# Editing an antibody against a MoaD/ThiS family protein

A phenylalanine sits on a short helix of this MoaD/ThiS family protein, right beside a cysteine. Around it lies the site addressed by our binder, an antibody Fv made of VH and VL chains.

Target: MKVKIKGVLHLKELIGNERELDIPENLKIGELLSCFLPQLKDLNSPMRILINGQSINFLNGMETLLKEGDEITFLPFATGG

Starting design: VH: QVQLVQSGAEVKKPGSSVKVSCKASGGTLRNYFISWVRQAPGQGLEWMGWILPKLGIINYAQKFQGRVIITADESSNTAYMELNSLKSEDTAVYYCAKGPEFSSDWDSDTDYYILDIWGQGTMVTVSS VL: DIVLTQTPLSLPVSLGDQASISCRSSQSLVLSSGNSYLHWYLQKPGQSPKLLIYKASNRFSGVPDRFSGSGSGTDFTLKISRVEAEDLGVYFCSQDLDPLEWTFGAGTKLELK

In silico complex, binder last:
């Protein structure tokens, strides 16, 4: 199945503006990160992970299952808005 | 200790395909990133892609996208790399190599991509 | 793609010499944690490549302490304090900061004068 990943602001340099990945069905967001983006563990500041505009904190966190066509956005943690 | 043993040398004609095997012993292939790297005679190393059989995930280098097929067979503990539409510039030694054991724990070590064990290499010669 | 430029391409030495090999990246390989995603491999004549140094400065298991890696960001160095005959071959740097496109330097051949 196809999903898209993108970084916002300074995360564009690591992740790219928009990249397509071909992944198996029922892959969890945490598994995708561990396989394709393990470098994100080496960032000093927290980041937000959105699936189709919704934070994974309002889904199942790292256990959130991905679906065909999902858009996954990585952006810096916003403080104060 | 994990060891990787590859299939023997092959001579191919332009336009044909080759499928190189990489059999693991001393460990379960399913649990590792298995990469394919080639080296043309007298030249440097070129990464082709990797597979993680445990999750069924495959990543191809852009240069080889559409020509390379990387697979694994858990029952035989063997990974395969197939390169299609061969040209003379595909003449190279093809290596399989593995990284450390994969863990789905986000808090674990992130050194999965280092290539700590290499197969002996498979010479593929493409000539008319 | 991230380009790795190695210098020199050929390094003639005498046994017992100190050797220094450079790898320069077209973009920074260091993340805010301080880790650099730059590795070193040695390919001895007629052999497969072998891992020497990972994340710029960590010696892999069984690698002698005469090998040391240094550098951060874009400029990296591999040093051999006293070259032995078993050290001859081609040294490659590699990066995996871009998880979708791993790249290697062109190699530096360490050879006898």
């Amino acid at each position: 199945m196809k999903v898209k990943i993108k970084g916002v602001l300074h995360l564009k340099e690591l992740i790219g503006n928009e990249r397509e990945l071909d992944i198996p069905e029922n892959l969890k967001i945490g598994e995708l990160l561990s396989c394709f983006l393990p470098q994100l563990k080496d960032l000093n500041s927290p980041m937000r992970i959105l699936i189709n505009g919704q934070s994974i904190n309002f889904l199942n966190g790292m256990e959130t299952l991905l679906k065909e066509g999902d858009e996954i956005t990585f952006l810096p943690f916003a403080t104060g808005g | 200790q994990v060891q990787l043993v590859q299939s023997g040398a092959e001579v191919k004609k332009p336009g044909s395909s080759v499928k190189v095997s990489c059999k693991a012993s001393g460990g379960t292939l399913r649990n590792y990133f298995i990469s394919w790297v080639r080296q043309a005679p007298g030249q440097g190393l070129e990464w082709m892609g990797w597979i993680l059989p445990k999750l069924g995930i495959i990543n191809y280098a852009q240069k080889f996208q559409g020509r390379v097929i990387i697979t694994a067979d858990e029952s035989s503990n063997t990974a395969y790399m197939e390169l299609n539409s061969l040209k003379s510039e595909d003449t190279a030694v093809y290596y399989c190599a593995k990284g450390p054991e994969f863990s789905s724990d986000w808090d674990s070590d992130t050194d999965y991509y280092i290539l700590d064990i290499w197969g002996q290499g498979t010479m593929v010669t493409v000539s008319s | 793609d991230i380009v790795l430029t190695q210098t020199p391409l050929s390094l003639p030495v005498s046994l017992g010499d100190q050797a220094s090999i450079s790898c320069r990246s077209s973009q920074s390989l260091v993340l805010s944690s301080g880790n650099s995603y730059l590795h070193w491999y040695l390919q001895k004549p007629g052999q497969s490549p072998k891992l020497l140094i990972y994340k710029a400065s960590n010696r892999f298991s069984g690698v002698p302490d005469r090998f040391s890696g240094s550098g951060s960001g874009t400029d990296f160095t591999l040093k051999i304090s006293r070259v032995e005959a078993e050290d001859l071959g081609v040294y490659f740097c590699s990066q995996d900061l871009d998880p979708l496109e791993w790249t290697f330097g062109a190699g530096t051949k360490l050879e006898l004068k």

Every structure and ranking here expresses how a structure prediction model sees the interface, and none comes from a laboratory measurement. Numbering runs sequentially along each chain. Binder residues carry VH or VL, and all others belong to the target. Each variant is compared with the parent sequence, meaning the best design so far.

## VL L100W

What happens when a leucine in CDR-L3 becomes tryptophan? The variant ranks far higher and becomes the parent sequence. VL Leu100 lay against Arg19, Leu21 and Phe36, and the indole keeps all three while reaching Ile5. Fuller coverage of this largely nonpolar patch seems to outweigh the loss of a salt bridge between VL Asp98 and Arg19.

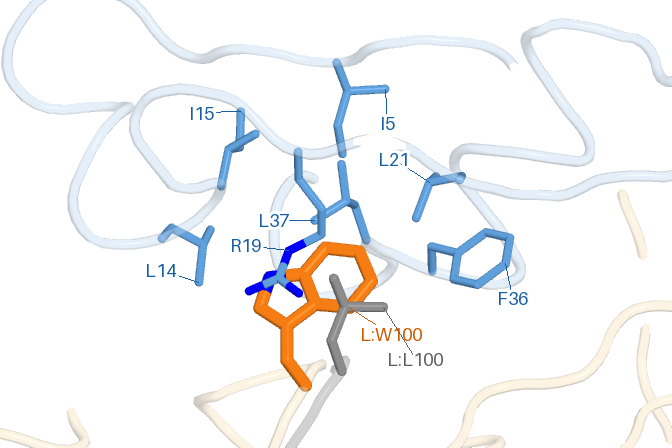
VL L100W near Ile5, Arg19, Leu21 and Phe36, with the old side chain gray, the new one orange and target residues blue. Each close-up shows one of several predicted models, with close polar atoms joined by dashes; the text goes by what most predictions agree on, which may be fewer bonds.

## VH Y112P/VL S33D

How does a proline in CDR-H3 fare alongside an aspartate in CDR-L1? The calculation strongly disfavors the pair. VL Ser33 hydrogen-bonded to both the backbone and side chain of Asp42, whereas aspartate loses those bonds and sets one negative charge beside another. VH Pro112 meets Pro38, where the tyrosine had hardly met the target. Repulsion is a plausible cause, though the proline may contribute.

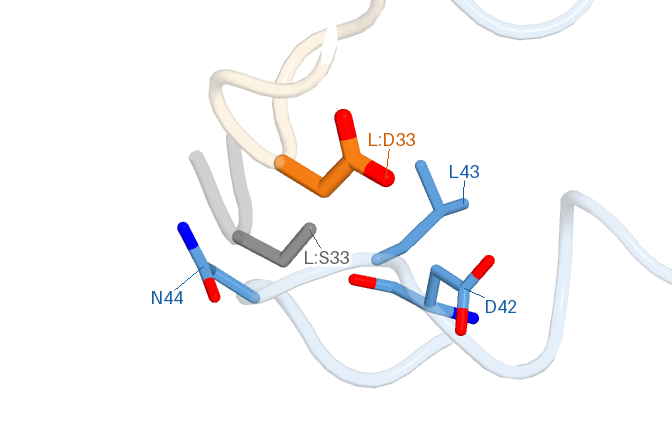
VL S33D with Asp42, Leu43 and Asn44.

## VH Y113R/VL Y37N

Suppose tyrosines in CDR-H3 and CDR-L1 become arginine and asparagine: what follows? This variant ranks lower. VH Arg113 still touches Pro38 but lacks the tyrosine's hydrogen bonds to the backbone of Cys35 and Phe36. VL Asn37 only grazes Gln39, where the ring covered Gln39 and Asp42 and bonded to the latter. Either loss could matter.

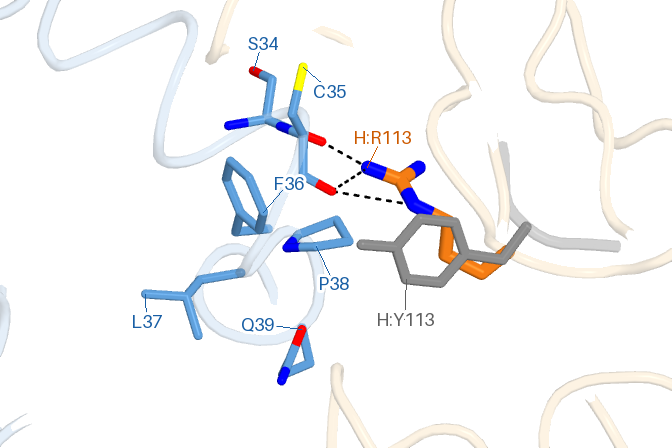
VH Y113R with Cys35, Phe36, Pro38 and Gln39.

## VH I57E/Y113L

What about glutamate in CDR-H2 with leucine in CDR-H3? The variant ranks far lower, and its placement is too uncertain for contacts to be read. In the parent sequence, VH Ile57 rests among Pro24, Leu27, Cys35 and Phe36. Burying a charge there would probably be costly, but VH Tyr113 and its backbone bonds are removed too.

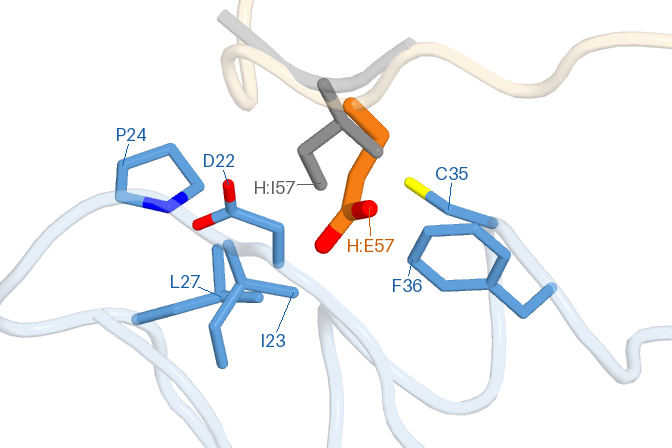
VH I57E laid onto the earlier design's pose, near Pro24, Leu27, Cys35 and Phe36.

## VH I57V/VL Y37F

How does the calculation treat valine at that CDR-H2 position, with phenylalanine in CDR-L1? It favors them, and both are carried forward. VH Val57 keeps the isoleucine's four nonpolar partners. VL Phe37 still covers Gln39 and Asp42 but has no hydroxyl to bond with Asp42, to which VL Ser32 gains a backbone hydrogen bond. These small shifts do not clearly explain the gain.

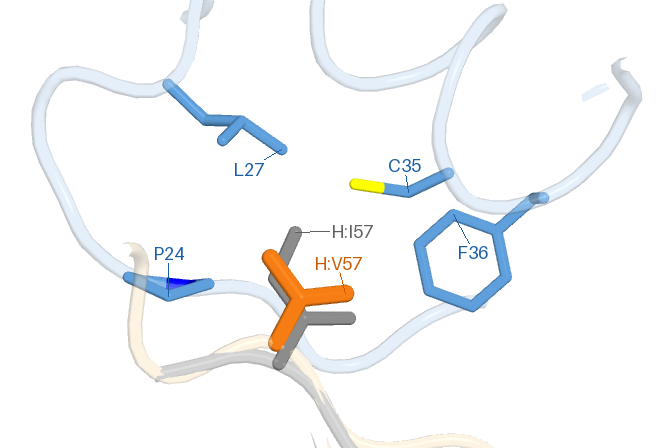
VH I57V with Pro24, Leu27, Cys35 and Phe36.

## VH F33R/L52V

Where do arginine in CDR-H1 and valine in CDR-H2 leave the design? It ranks higher, giving a new parent sequence. VH Phe33 simply leaned on Cys35, while arginine hydrogen-bonds to its backbone, and VH Tyr113 gives up its own bond there. VH Val52 settles against Cys35, which the leucine only brushed. Pairing a donor with nonpolar cover may suit this cysteine, but neither edit can be credited alone.

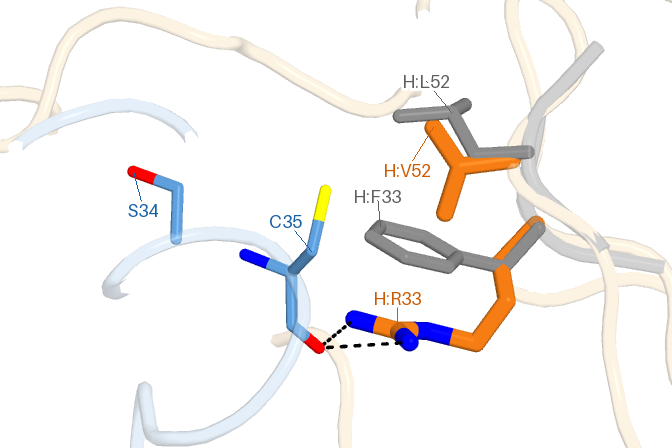
VH F33R/L52V with Ser34 and Cys35.

## VL F37Y

Does restoring the hydroxyl in CDR-L1 change anything? The ranking stays about level, so VL Phe37 remains. Tyrosine regains its hydrogen bond to Asp42 while VL Ser33 loses one, perhaps an even trade. This hints that VH Val57 drove the earlier gain, although the background has since changed.

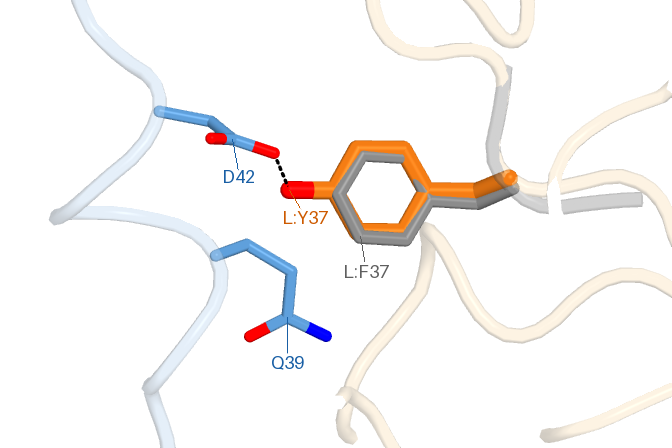
VL F37Y with Gln39 and Asp42.

## VH Y113W

What does a larger ring do in CDR-H3? The variant ranks about the same and is not kept. VH Tyr113 now lies against Pro38 and Gln39, and tryptophan retains only Pro38, so the extra bulk finds no new partner.

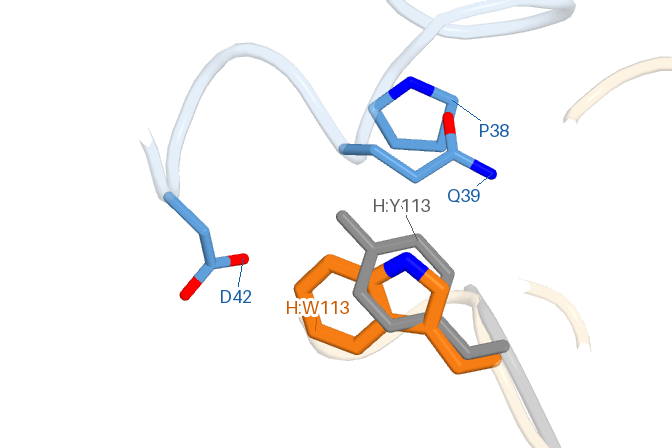
VH Y113W with Pro38, Gln39 and Asp42.

## VL S32T

And an added methyl group in CDR-L1? The calculation has no clear preference, and the serine stays. Threonine loses the backbone bond to Asp42 but preserves the hydrogen bonds and packing at Asn44, which apparently accepts either small hydroxyl side chain.

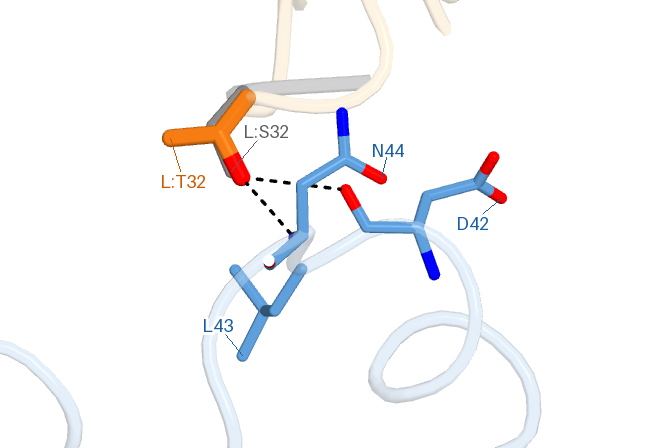
VL S32T with Asp42, Leu43 and Asn44.

## VH Y113L/VL F37V

What if aliphatic side chains replace rings in CDR-H3 and CDR-L1? The pair is disfavored. VH Leu113 keeps Pro38 but not Gln39, and VL Val37 makes no stable contact where phenylalanine covered Gln39 and Asp42. The backbone bond from VL Asp96 to Gln39 also goes, so uncovering that glutamine may be the cost.

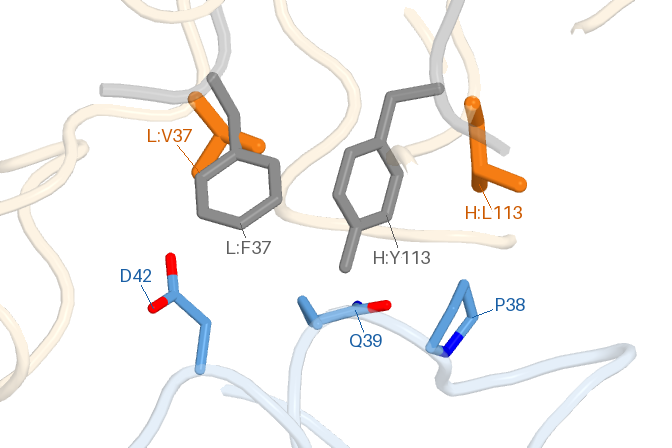
VH Y113L/VL F37V with Pro38, Gln39 and Asp42.

## VH G56Y

How does tyrosine compare with glycine in CDR-H2? The two rank about equally, and the parent sequence stands. Each merely skims Pro24, suggesting that this position lies at the rim.

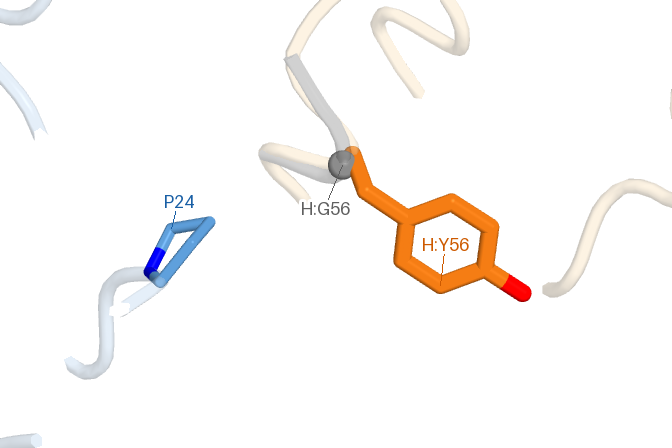
VH G56Y with Pro24.

## VH Y113F/VL W100H

What comes of phenylalanine in CDR-H3 together with histidine in CDR-L3? The variant ranks lower. VL Trp100 contacts Ile5, Arg19, Leu21, Phe36 and Leu37 and hydrogen-bonds to the Ile15 backbone. Histidine engages only Arg19, although it bonds to it and the VL Asp98 salt bridge returns. VH Phe113 keeps Pro38 and drops Gln39, a smaller change, so the vacated nonpolar patch is the likelier cause.

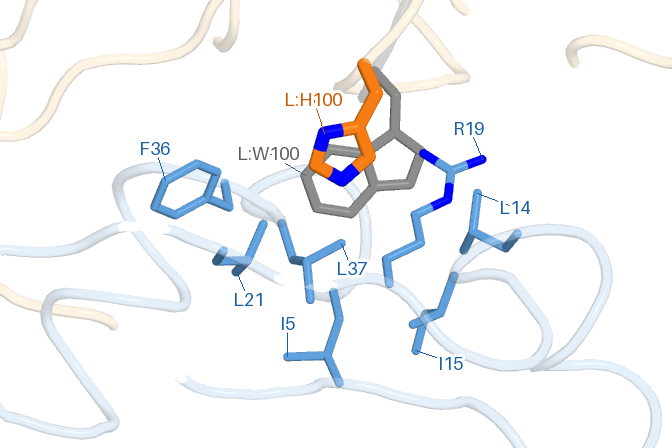
VL W100H with Ile5, Ile15, Arg19, Leu21, Phe36 and Leu37.

## VH G56M

Now consider methionine at the CDR-H2 glycine: how does it rank? About level with the parent sequence, which is retained. Even this flexible side chain has no more than the glycine's glancing contact with Pro24.

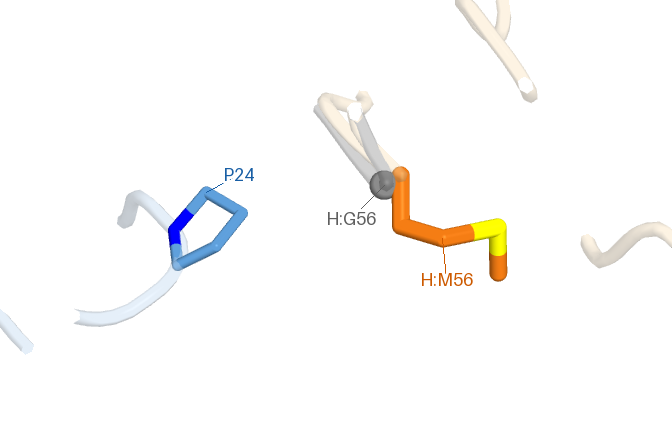
VH G56M with Pro24.

## VH I58R/Y113L

What is the effect of arginine in CDR-H2 with leucine in CDR-H3? The ranking hardly moves, and neither edit is kept. VH Arg58, like the isoleucine, only brushes Asp22 and Phe36. VH Leu113 holds Pro38 and loses Gln39, which VL Pro99 picks up. Leucine thus looks tolerable, pointing to VL Val37 and, less directly, VH Glu57 in its earlier pairings.

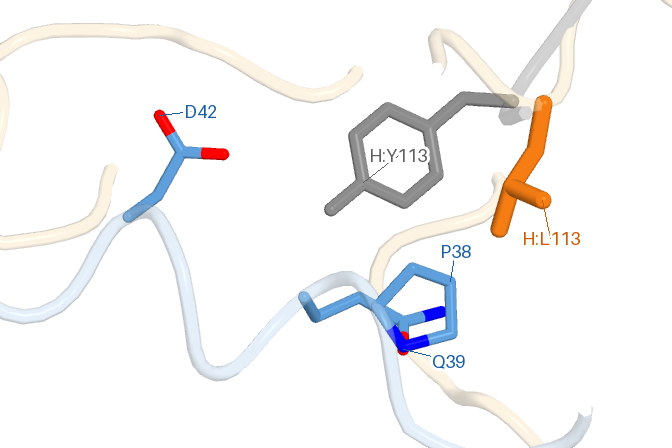
VH Y113L with Pro38, Gln39 and Asp42.

## VH L55G/VL N35E

How do glycine in CDR-H2 and glutamate in CDR-L1 fare together? The calculation disfavors them. VH Gly55 gives up the leucine's packing on Leu27 and Glu31. VL Glu35 replaces a hydrogen bond to Asp42 with a nearby like charge. Both look costly, and their shares cannot be separated.

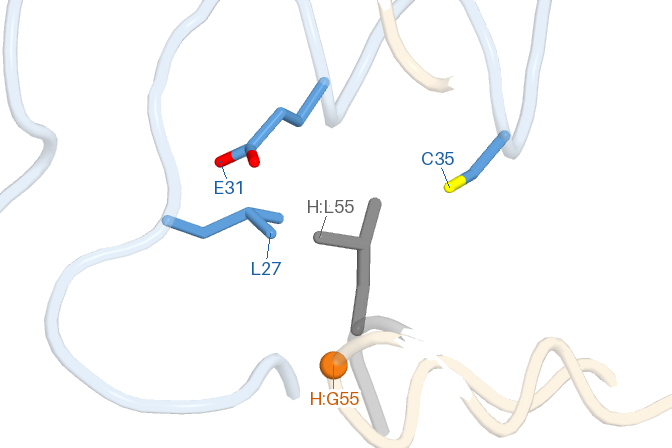
VH L55G with Leu27, Glu31 and Cys35.

## VL W100E

What happens when the CDR-L3 tryptophan becomes an acid? This edit ranks lower. Glutamate forms a salt bridge with Arg19 but abandons Ile5, Leu21, Phe36, Leu37 and the Ile15 backbone. With no other edit involved, the result suggests that filling this patch matters more than pairing with its arginine.

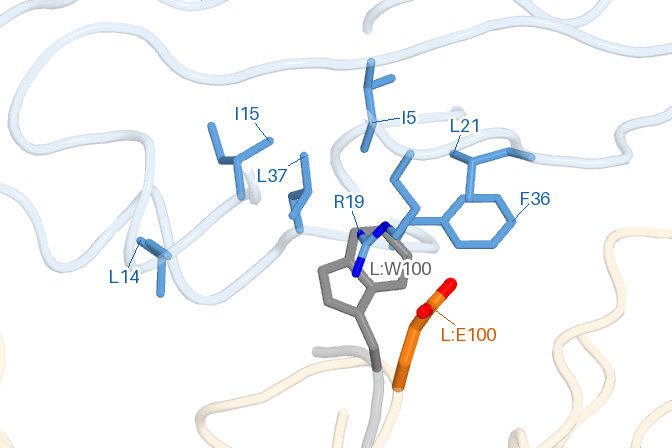
VL W100E with Ile5, Ile15, Arg19, Leu21, Phe36 and Leu37.

## VH S108V/Y113P

What do valine and proline do within CDR-H3? The variant ranks about the same and is set aside. VH Val108 keeps the serine's hydrogen bond to Lys41, which uses the binder's backbone. VH Pro113 has no lasting target contact, yet VL Pro99 again takes up Gln39, so the tyrosine seems dispensable in this background.

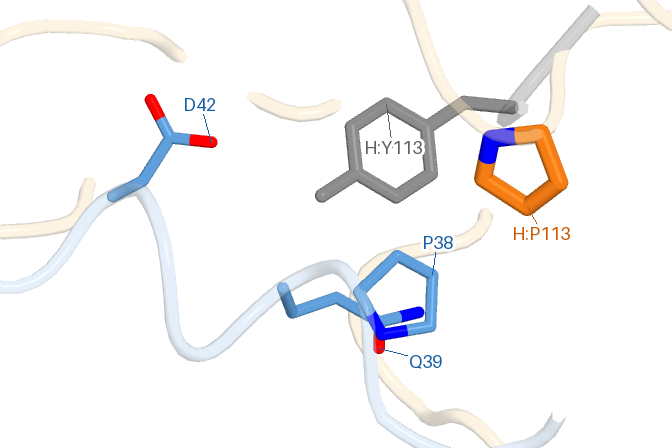
VH Y113P with Pro38, Gln39 and Asp42.

## The resulting design

The best design carries VH F33R/L52V/I57V and VL Y37F/L100W. It ranks far higher than the start, and its predicted interface is confident.

Final design: VH: QVQLVQSGAEVKKPGSSVKVSCKASGGTLRNYRISWVRQAPGQGLEWMGWIVPKLGVINYAQKFQGRVIITADESSNTAYMELNSLKSEDTAVYYCAKGPEFSSDWDSDTDYYILDIWGQGTMVTVSS VL: DIVLTQTPLSLPVSLGDQASISCRSSQSLVLSSGNSFLHWYLQKPGQSPKLLIYKASNRFSGVPDRFSGSGSGTDFTLKISRVEAEDLGVYFCSQDLDPWEWTFGAGTKLELK

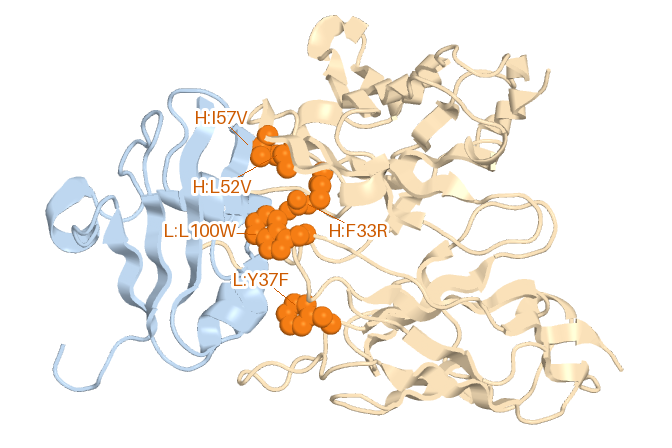
The whole final complex, with the target pale blue, the binder pale orange and side chains that differ from the start as orange spheres.

## What this target wants

The predictions most clearly favor a large aromatic side chain at VL position 100, where tryptophan covers Ile5, Leu21, Phe36 and Leu37. Variants that trade this coverage for polar contact with Arg19 rank lower.

Around Cys35 and Phe36, the favored design has nonpolar VH Val52 and Val57, with VH Leu55 on neighboring Leu27 and VH Arg33 bonding to the Cys35 backbone. VH Trp50, Phe102 and Trp106 also pack against this region, but were never varied.

At Gln39 and Asp42, the predictions favor a ring at VL position 37, either phenylalanine or tyrosine. Neutral hydrogen-bonding residues at VL positions 32, 33 and 35 suit Asp42 and Asn44. VH positions 56, 58 and 108 appear permissive, as does 113 once VH Arg33 is present.

Judging from paired edits, the things to avoid are acids beside Asp42, a negative charge at VH position 57, and shrinking VH Leu55 or the ring at VL position 37.